The target was the bacterial small ribosomal subunit protein uS17.

Target sequence: MRKLQGTVVSDKMNKTRVVAVERLKKHPRYGKYFKVTRRFKAHDEKNEYKTGDKVVIQETRPISREKRWVIVEKI

Starting antibody Fv, with heavy (H:) and light (L:) chains each numbered sequentially: VH: QVQLQQSGPELVRPGASVKMSCKASGYTFTSGPMHWVKQRPGQALEWIGMIIVVLGEPTLNQKFRGKATLNVDKSSNTAYMQLSSLTSEDSAVYYCARRDGAIFYWGQGTTLTVSS VL: DIQMTQSPASLSASVGETVTITCRASENIGKKLTWYQQKQGKSPQLLVYNANNLGEGVPSRFSGSGSGTQFSLKINSLQPEDFGGYFCQHLEVGSTTFGGGTKLEVK

Folding the sequences together gives this model.
């Protein structure tokens, strides 16, 4: 089960938050590091988490077609 | 106001098991993990593990695998820890604690005495 | 695994003195270190979080400092209520580690 740390960037959907997760990658050609951001839809049953919250999301069995993550903690 | 109310003191014999509780109020119970911590008299705090409340998934310190079992009951906002095969080494105060960012909010502790 | 080494294990001081307690992390933990006071028979009480942020209602005679691997808690002008236990804590996602504790006793 994968865990990721990210920031809530949208709380508009009922029981769903969009969480942005950043990683540093090394450019294979230039050798410098750059940020790569992915966005995940994560379940929030109680609508507790708000935009700006730093959170941990954990991979789960699919809740819906697009939702395979649950917010488990606010950091 | 965050409150963690732990069950009362326990006096048990070696070889038995004990189950203690931690009832949460003043926050959304599923919003973060519940941690459990051991403290023997006059000694440092020792992390037992935590449970991801929303999923019911525990993570244990390797030292406590086979000793501690963590569970939650979301309907009663209560976390549970069971300790098995008790010895005198298990005599301690046990705390539950909720993490909120950089801060633990602690229960009052449950004293366990294992005595022959 | 990150280990926290706290010193001293015990310390004697008089009311009005200034004392310093230290924690060393086995690797760089940034500022992810929290200080607690623990009176005998009581649960821990927050003093300082994120290395140098004073908890709400904590007297200003308490201060924290440090980053990386070396951290300190300073108590200026000790009051009678300051005697007791102190410990540091490193918080990580999914785990935590505690320093060995310091017993601050009246001389």
């Amino acid at each position: 089960m994968r865990k990721l740390q990210g920031t809530v960037v949208s709380d508009k959907m009922n029981k769903t938050r969009v969480v942005a997760v950043e990683r540093l990658k090394k450019h294979p050609r230039y050798g410098k590091y750059f940020k790569v951001t992915r966005r995940f839809k994560a379940h929030d049953e109680k609508n507790e988490y708000k935009t700006g919250d730093k959170v941990v999301i954990q991979e789960t069995r699919p809740i819906s077609r697009e939702k395979r993550w649950v917010i488990v903690e606010k950091i | 106001q965050v409150q963690l109310q732990q069950s009362g003191p326990e006096l048990v014999r070696p070889g038995a098991s004990v189950k203690m509780s931690c009832k949460a109020s003043g926050y959304t119970f599923t919003s973060g993990p519940m941690h459990w911590v051991k403290q023997r008299p006059g000694q440092a705090l020792e992390w037992i593990g935590m449970i991801i409340v929303v999923l019911g998934e525990p993570t244990l310190n390797q030292k406590f695998r086979g000793k501690a079992t963590l569970n939650v009951d979301k309907s009663s906002n209560t976390a549970y820890m069971q300790l098995s095969s008790l010895t005198s080494e298990d005599s301690a105060v046990y705390y539950c604690a909720r993490r909120d960012g950089a801060i633990f909010y602690w229960g009052q502790g449950t004293t366990l005495t294992v005595s022959s | 695994d990150i280990q926290m080494t706290q010193s001293p294990a015990s310390l004697s001081a008089s009311v009005g003195e200034t004392v310093t307690i230290t924690c060393r992390a086995s690797e760089n933990i940034g500022k992810k270190l929290t200080w607690y006071q623990q009176k005998q028979g009581k649960s821990p009480q927050l003093l300082v979080y994120n290395a140098n942020n004073l908890g709400e209602g904590v007297p200003s005679r308490f201060s924290g400092s440090g980053s990386g691997t070396q951290f300190s808690l300073k108590i200026n002008s000790l009051q009678p209520e300051d005697f007791g236990g102190y410990f540091c804590q490193h918080l990580e996602v999914g785990s935590t580690t505690f320093g060995g504790g310091t017993k601050l006793e009246v001389k």

All structures, and all calls on whether binding rose, fell or held, were computed rather than measured.

The first candidate was H:P33→A + L:G30→N + L:G94→F. In the starting design, which served as the reference, H:P33 rested against target E73, and neither glycine had a steady contact. Carrying these mutations, the modelled complex appeared less stable. No reliable pose emerged. Removing the proline ring may have cost both a contact and loop rigidity, though either glycine replacement could also have strained its loop.

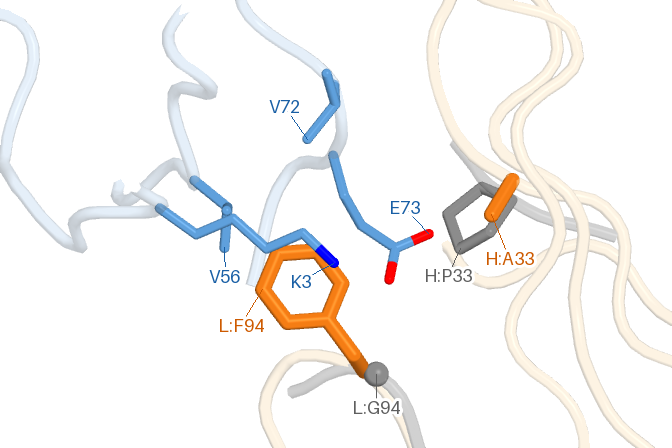
H:P33→A and L:G94→F near target K3, V56, V72 and E73, with old side chains gray, new ones orange and target residues blue. Each close-up shows one of several predicted models, with close polar atoms joined by dashes; the description keeps to bonds found in a majority of the models.

Next came H:T30→S + H:V54→G + L:V93→S. H:T30 grazed target K46 and Y49, H:V54 lay against V70 and V72, and L:V93 against Q5 and V56. In models of the complex, this variant bound less favorably than the reference. Its placement was uncertain, but stripping nonpolar bulk from two residues that covered target valines was a plausible cause.

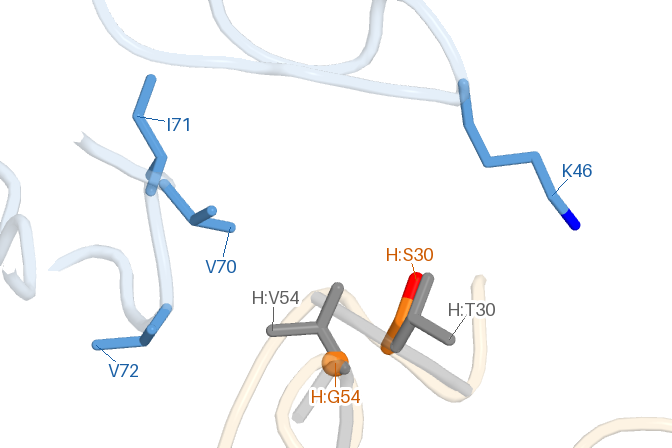
H:V54→G and H:T30→S laid onto the earlier design's pose, with target K46, V70, I71 and V72.

H:V54→M + L:V93→H replaced the same two valines, the first facing target V70 and V72, the second Q5 and V56. Relative to the reference, predicted binding deteriorated, and the pose was unresolved. Flexible methionine and polar histidine may have fitted these strand surfaces less well than a compact, branched side chain.

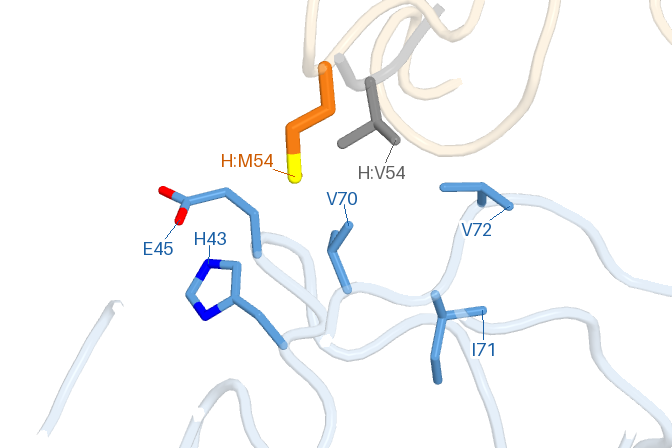
H:V54→M with target H43, E45, V70, I71 and V72.

In H:T28→M + H:S31→G + H:G101→E, the threonine had touched target K46 and hydrogen-bonded to E48. The serine had touched E48 and made a backbone hydrogen bond to Y49, while the glycine skimmed K74 and I75. The computed call was that binding went down. There was no dependable pose to inspect, but methionine could not have replaced the hydroxyl that H:T28 offered to E48.

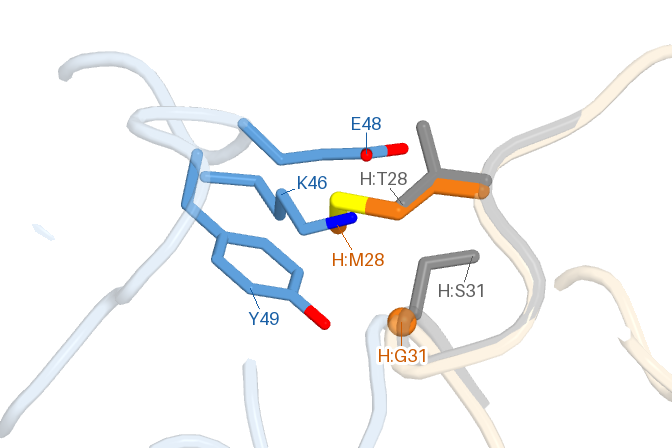
H:S31→G and H:T28→M laid onto the earlier design's pose, with target K46, E48 and Y49.

H:G32→S + L:V93→A altered a glycine that only brushed target Y49, V72 and E73, along with the valine on Q5 and V56. The computation gave weaker binding and no settled pose. Alanine was probably too short to cover V56, although the serine could have contributed too.

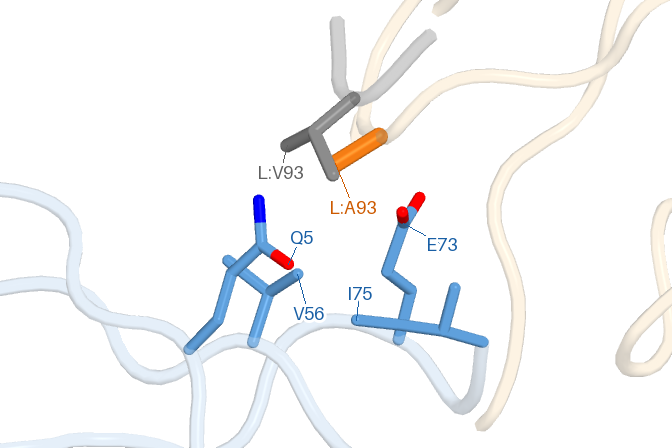
L:V93→A with target Q5, V56, E73 and I75.

H:G32→Q + H:V54→I + L:S95→A changed that same lightly touching glycine, the valine on target V70 and V72, and a serine with no steady contact. Predicted binding was greatly improved, and this candidate became the reference.

H:Q32 lay against target K74 and hydrogen-bonded to its backbone. H:I54 kept both valine contacts, and L:A95 still had no steady partner. Elsewhere, H:R99, which had a salt bridge to target E73 from the start, now also packed against E73 and I75, and L:V93 reached I75. Glutamine's long, neutral amide may have helped fasten the target's C-terminal end, but the three mutations were not separated.

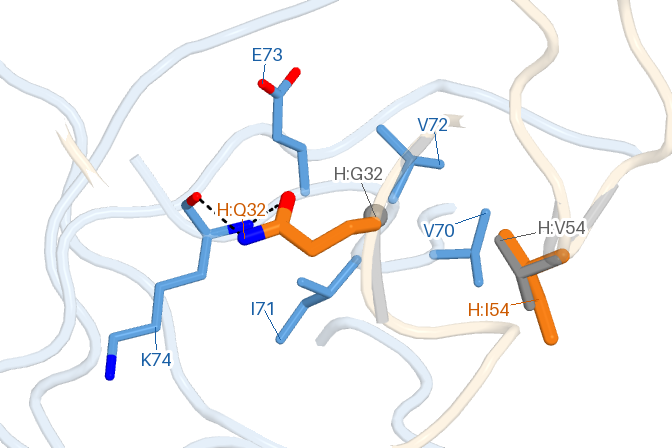
H:V54→I and H:G32→Q with target V70, I71, V72, E73 and K74.

H:Q32→G + H:P33→A removed the glutamine bonded to target K74 and the proline on E73. With this pair, the modelled complex appeared far less stable than the reference and had no trustworthy pose. Glycine could not supply the side-chain hydrogen bond, and losing the neighboring proline probably loosened CDR-H1 as well.

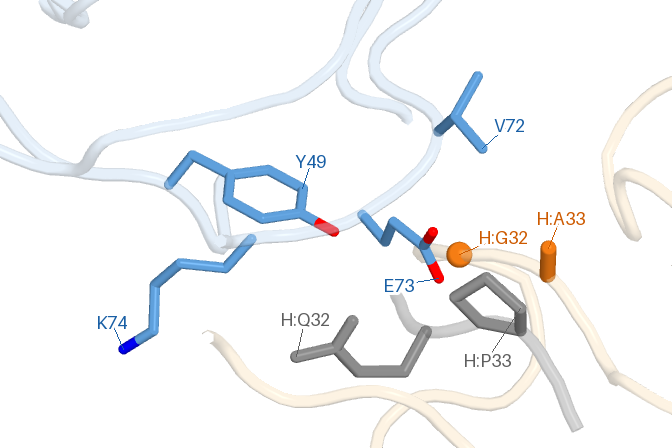
H:Q32→G and H:P33→A with target Y49, V72, E73 and K74.

H:I52→Y + H:L55→V was in CDR-H2, where the isoleucine touched target V72 and the leucine spanned Q58, T60, V70 and V72. In the models, this variant bound more favorably, so it took over as the reference with the earlier three mutations retained.

H:Y52 spread across target K3, V72 and E73, while the shorter H:V55 kept only Q58 and V72. H:E57, already a hydrogen-bond partner of Q58 in the starting design, gained a salt bridge to K3. A broad aromatic ring can cover both a valine and the aliphatic stems of charged residues. That coverage and the new charge pair likely outweighed the contacts given up.

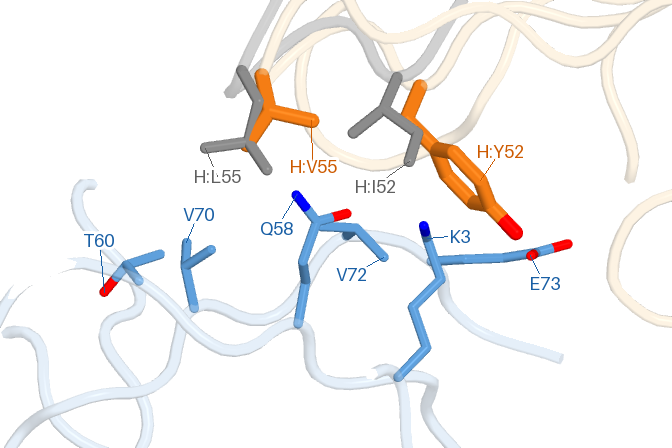
H:L55→V and H:I52→Y with target K3, Q58, T60, V70, V72 and E73.

Then came H:S31→G + H:I54→T + H:V55→S. The serine touched target E48 and bonded through its backbone to Y49, the isoleucine now sat on V72, and the valine on Q58 and V72. Predicted binding remained about the same, and the reference was kept.

H:G31 lost the E48 contact but preserved the Y49 bond, which needed no side chain. H:T54, branched like valine, touched V70 and V72, and H:S55 traded packing for a hydrogen bond to Q58. Gains and losses may have cancelled, suggesting some room for small polar residues here.

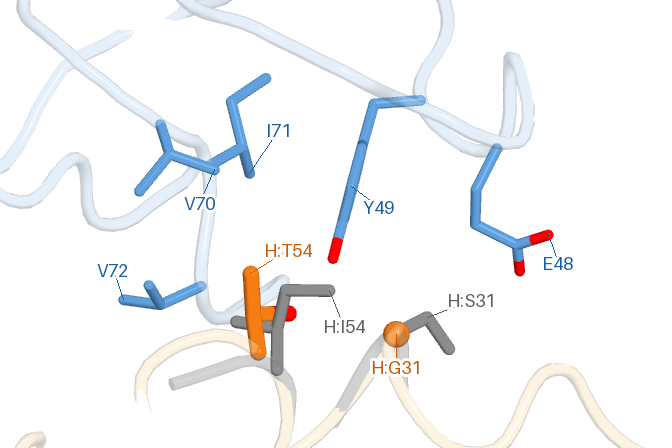
H:S31→G and H:I54→T with target E48, Y49, V70, I71 and V72.

H:P33→H + H:R99→E changed two partners of target E73: the proline resting on it, and the arginine that formed a salt bridge with it and also touched I75. Binding was predicted to drop sharply, and no clear pose was found. The charge reversal would have set one carboxylate against another, a likely penalty, though the histidine may also have crowded the site.

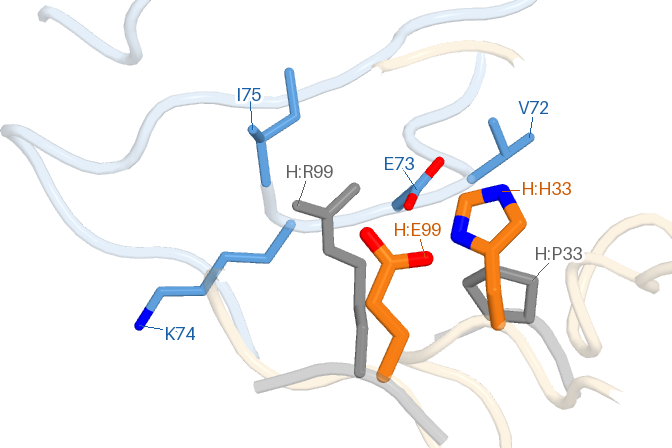
H:R99→E and H:P33→H laid onto the earlier design's pose, with target V72, E73, K74 and I75.

In H:T28→G + H:T30→S + H:Y52→W, the first threonine had engaged target K46 and E48, the second had grazed Y49, and the tyrosine had covered K3, V72 and E73. The computed result was weaker binding.

H:W52 kept the tyrosine's partners and added V56, and H:I54 regained V70. However, H:G28 only brushed E48, H:S31 no longer packed on it, and H:S30 made just glancing contacts with Y49 and V72. The loosened hold on the target's K46–Y49 loop may have cost more than the larger ring gained.

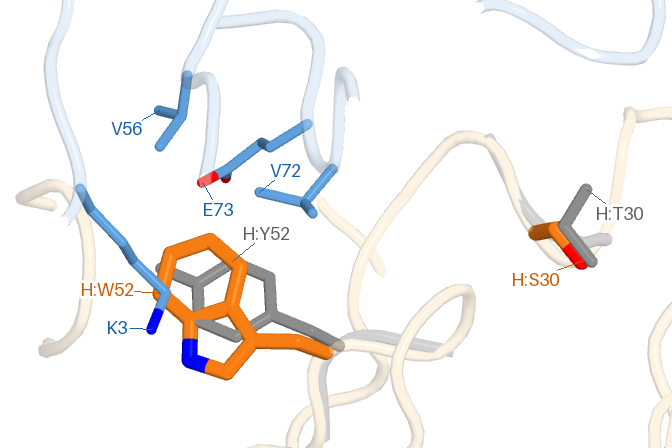
H:Y52→W and H:T30→S with target K3, V56, V72 and E73.

H:T30→S + H:Y52→F took a methyl from the threonine near target Y49 and the hydroxyl from the tyrosine on K3, V72 and E73. The predicted verdict was greatly weakened binding relative to the reference.

H:F52 retained all three partners, and H:S30 had no steady contact. Such small contact changes did not explain so large a drop. The hydroxyl may have suited the charged surroundings, although it made no identified hydrogen bond to the target in the reference.

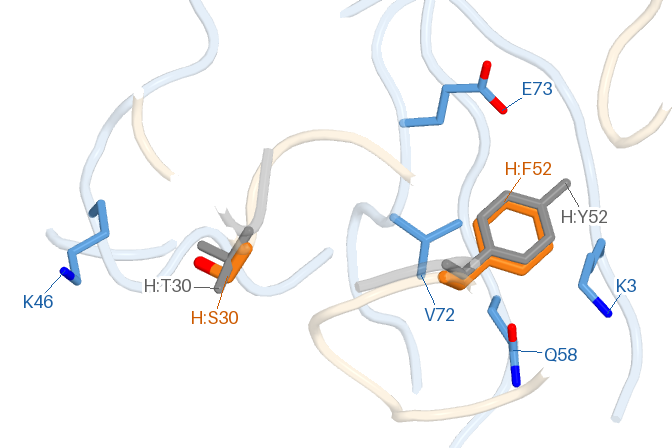
H:Y52→F and H:T30→S with target K3, K46, Q58, V72 and E73.

H:S31→W + H:E57→N replaced the serine beside target E48 and Y49, and the glutamate linked to K3 and Q58. Carrying both, the modelled complex appeared much less stable, with no credible pose. Neutral asparagine could not maintain a salt bridge, and tryptophan may have been too bulky where the binder's backbone approached Y49.

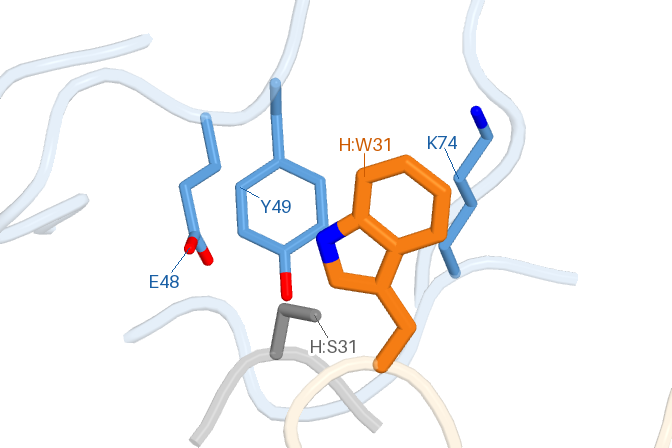
H:S31→W with target E48, Y49 and K74.

H:T28→V + H:S31→G + H:Y52→S involved the two residues holding target K46, E48 and Y49, plus the ring over K3, V72 and E73. This variant was modelled as binding far less favorably and could not be placed reliably. Since H:S31→G had been tolerated in another combination, the likelier causes were the missing threonine hydroxyl and the loss of the aromatic ring.

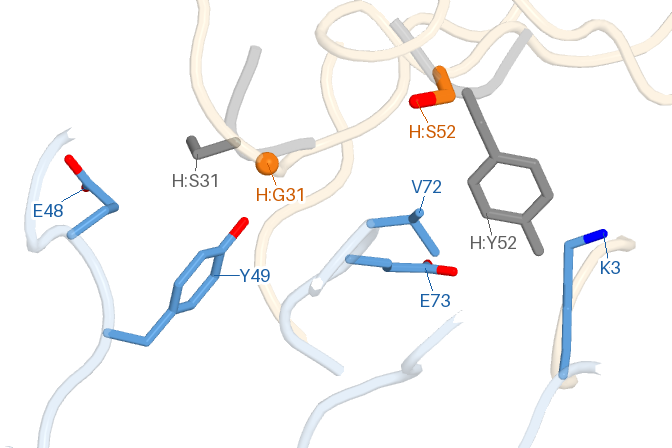
H:S31→G and H:Y52→S laid onto the earlier design's pose, with target K3, E48, Y49, V72 and E73.

For H:I54→P + H:R99→F + L:V93→T, the old contacts were target V72 for the isoleucine, E73 and I75 for the arginine, and Q5, V56 and I75 for the valine. Predicted binding deteriorated greatly, leaving the pose in doubt. Phenylalanine offered E73 no countercharge, proline may have distorted CDR-H2, and threonine brought a hydroxyl to a largely nonpolar spot. Any of these could have mattered.

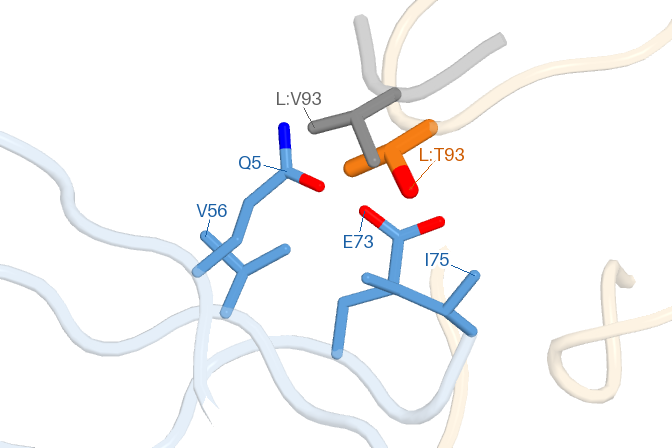
L:V93→T laid onto the earlier design's pose, with target Q5, V56, E73 and I75.

H:Q32→K + H:G101→Y + L:V93→I changed the glutamine bonded to target K74, a glycine skimming I75, and the valine on Q5, V56 and I75. The computed call was that binding went down steeply.

H:K32 had no steady contact, perhaps because its charge was unwelcome beside K74. H:Y101 packed on I75, while L:I93 kept only Q5 and V56. New hydrogen bonds joined H:S31 to E48 and H:Y52 to E73, and H:I54 touched V70. These apparently did not make up for losing the K74 bond, the H:T28 bond and H:S31 packing at E48, and the salt bridge from H:E57 to K3.

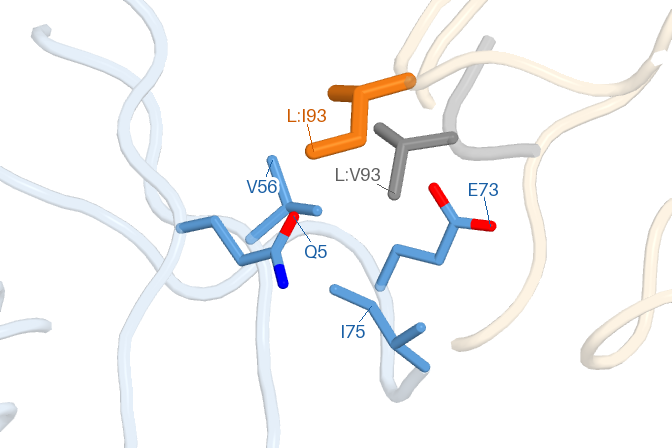
L:V93→I with target Q5, V56, E73 and I75.

In H:Y52→F + H:V55→I + H:G101→D, the tyrosine had covered target K3, V72 and E73, the valine had touched Q58 and V72, and the glycine had skimmed I75. Much weaker binding was computed.

H:F52 lost E73, H:I55 kept the valine's partners, and H:D101 still only grazed I75. Both candidates with H:F52 thus fared badly, hinting that the tyrosine's polar tip mattered, though neither isolated it. The extra negative charge may also have hurt.

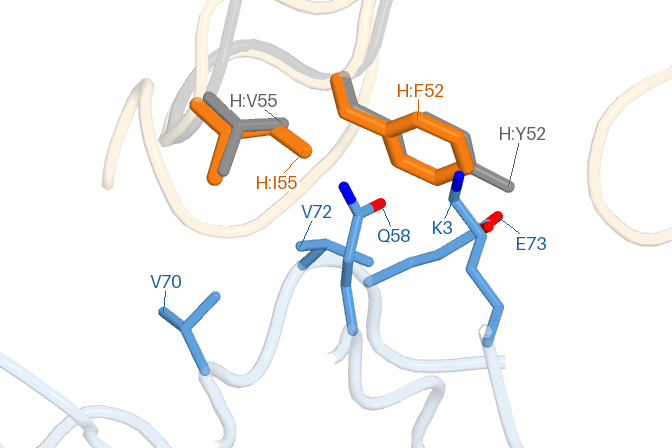
H:Y52→F and H:V55→I with target K3, Q58, V70, V72 and E73.

The best design overall carried H:G32→Q + H:I52→Y + H:V54→I + H:L55→V + L:S95→A. It had a confidently modelled interface and was predicted to bind far better than the start.

Final sequence: VH: QVQLQQSGPELVRPGASVKMSCKASGYTFTSQPMHWVKQRPGQALEWIGMIYVIVGEPTLNQKFRGKATLNVDKSSNTAYMQLSSLTSEDSAVYYCARRDGAIFYWGQGTTLTVSS VL: DIQMTQSPASLSASVGETVTITCRASENIGKKLTWYQQKQGKSPQLLVYNANNLGEGVPSRFSGSGSGTQFSLKINSLQPEDFGGYFCQHLEVGATTFGGGTKLEVK

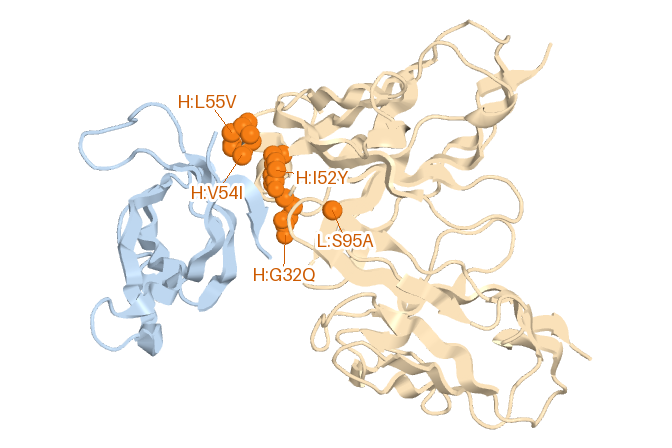
The whole final complex, with the target pale blue, the binder pale orange and side chains differing from the start as orange spheres.

The predictions favored a binder that covered the target's strand surface around V72 and met the surrounding charges with matching partners. That meant tyrosine at H:52 over K3, V72 and E73, a branched residue at H:54, and valine at L:93 against Q5, V56 and I75. Valine at H:55 covered Q58 and V72, with serine tolerated in one combination.

The favored polar partners were arginine at H:99 for target E73, glutamate at H:57 for K3 and Q58, and glutamine at H:32 for the K74 backbone, next to proline at H:33 resting on E73. The target's K46–Y49 loop appeared to want threonine's hydroxyl at H:28 and a small residue at H:31 whose backbone could reach Y49.

The predictions disfavored removing those charge pairs, placing lysine at H:32 or bulk at H:31, and replacing H:T28, H:P33, H:Y52 or L:V93, even with close relatives. Replacing the glycine at H:101 never appeared in an improved candidate either. Since every candidate combined mutations, these preferences for individual positions remained inferences.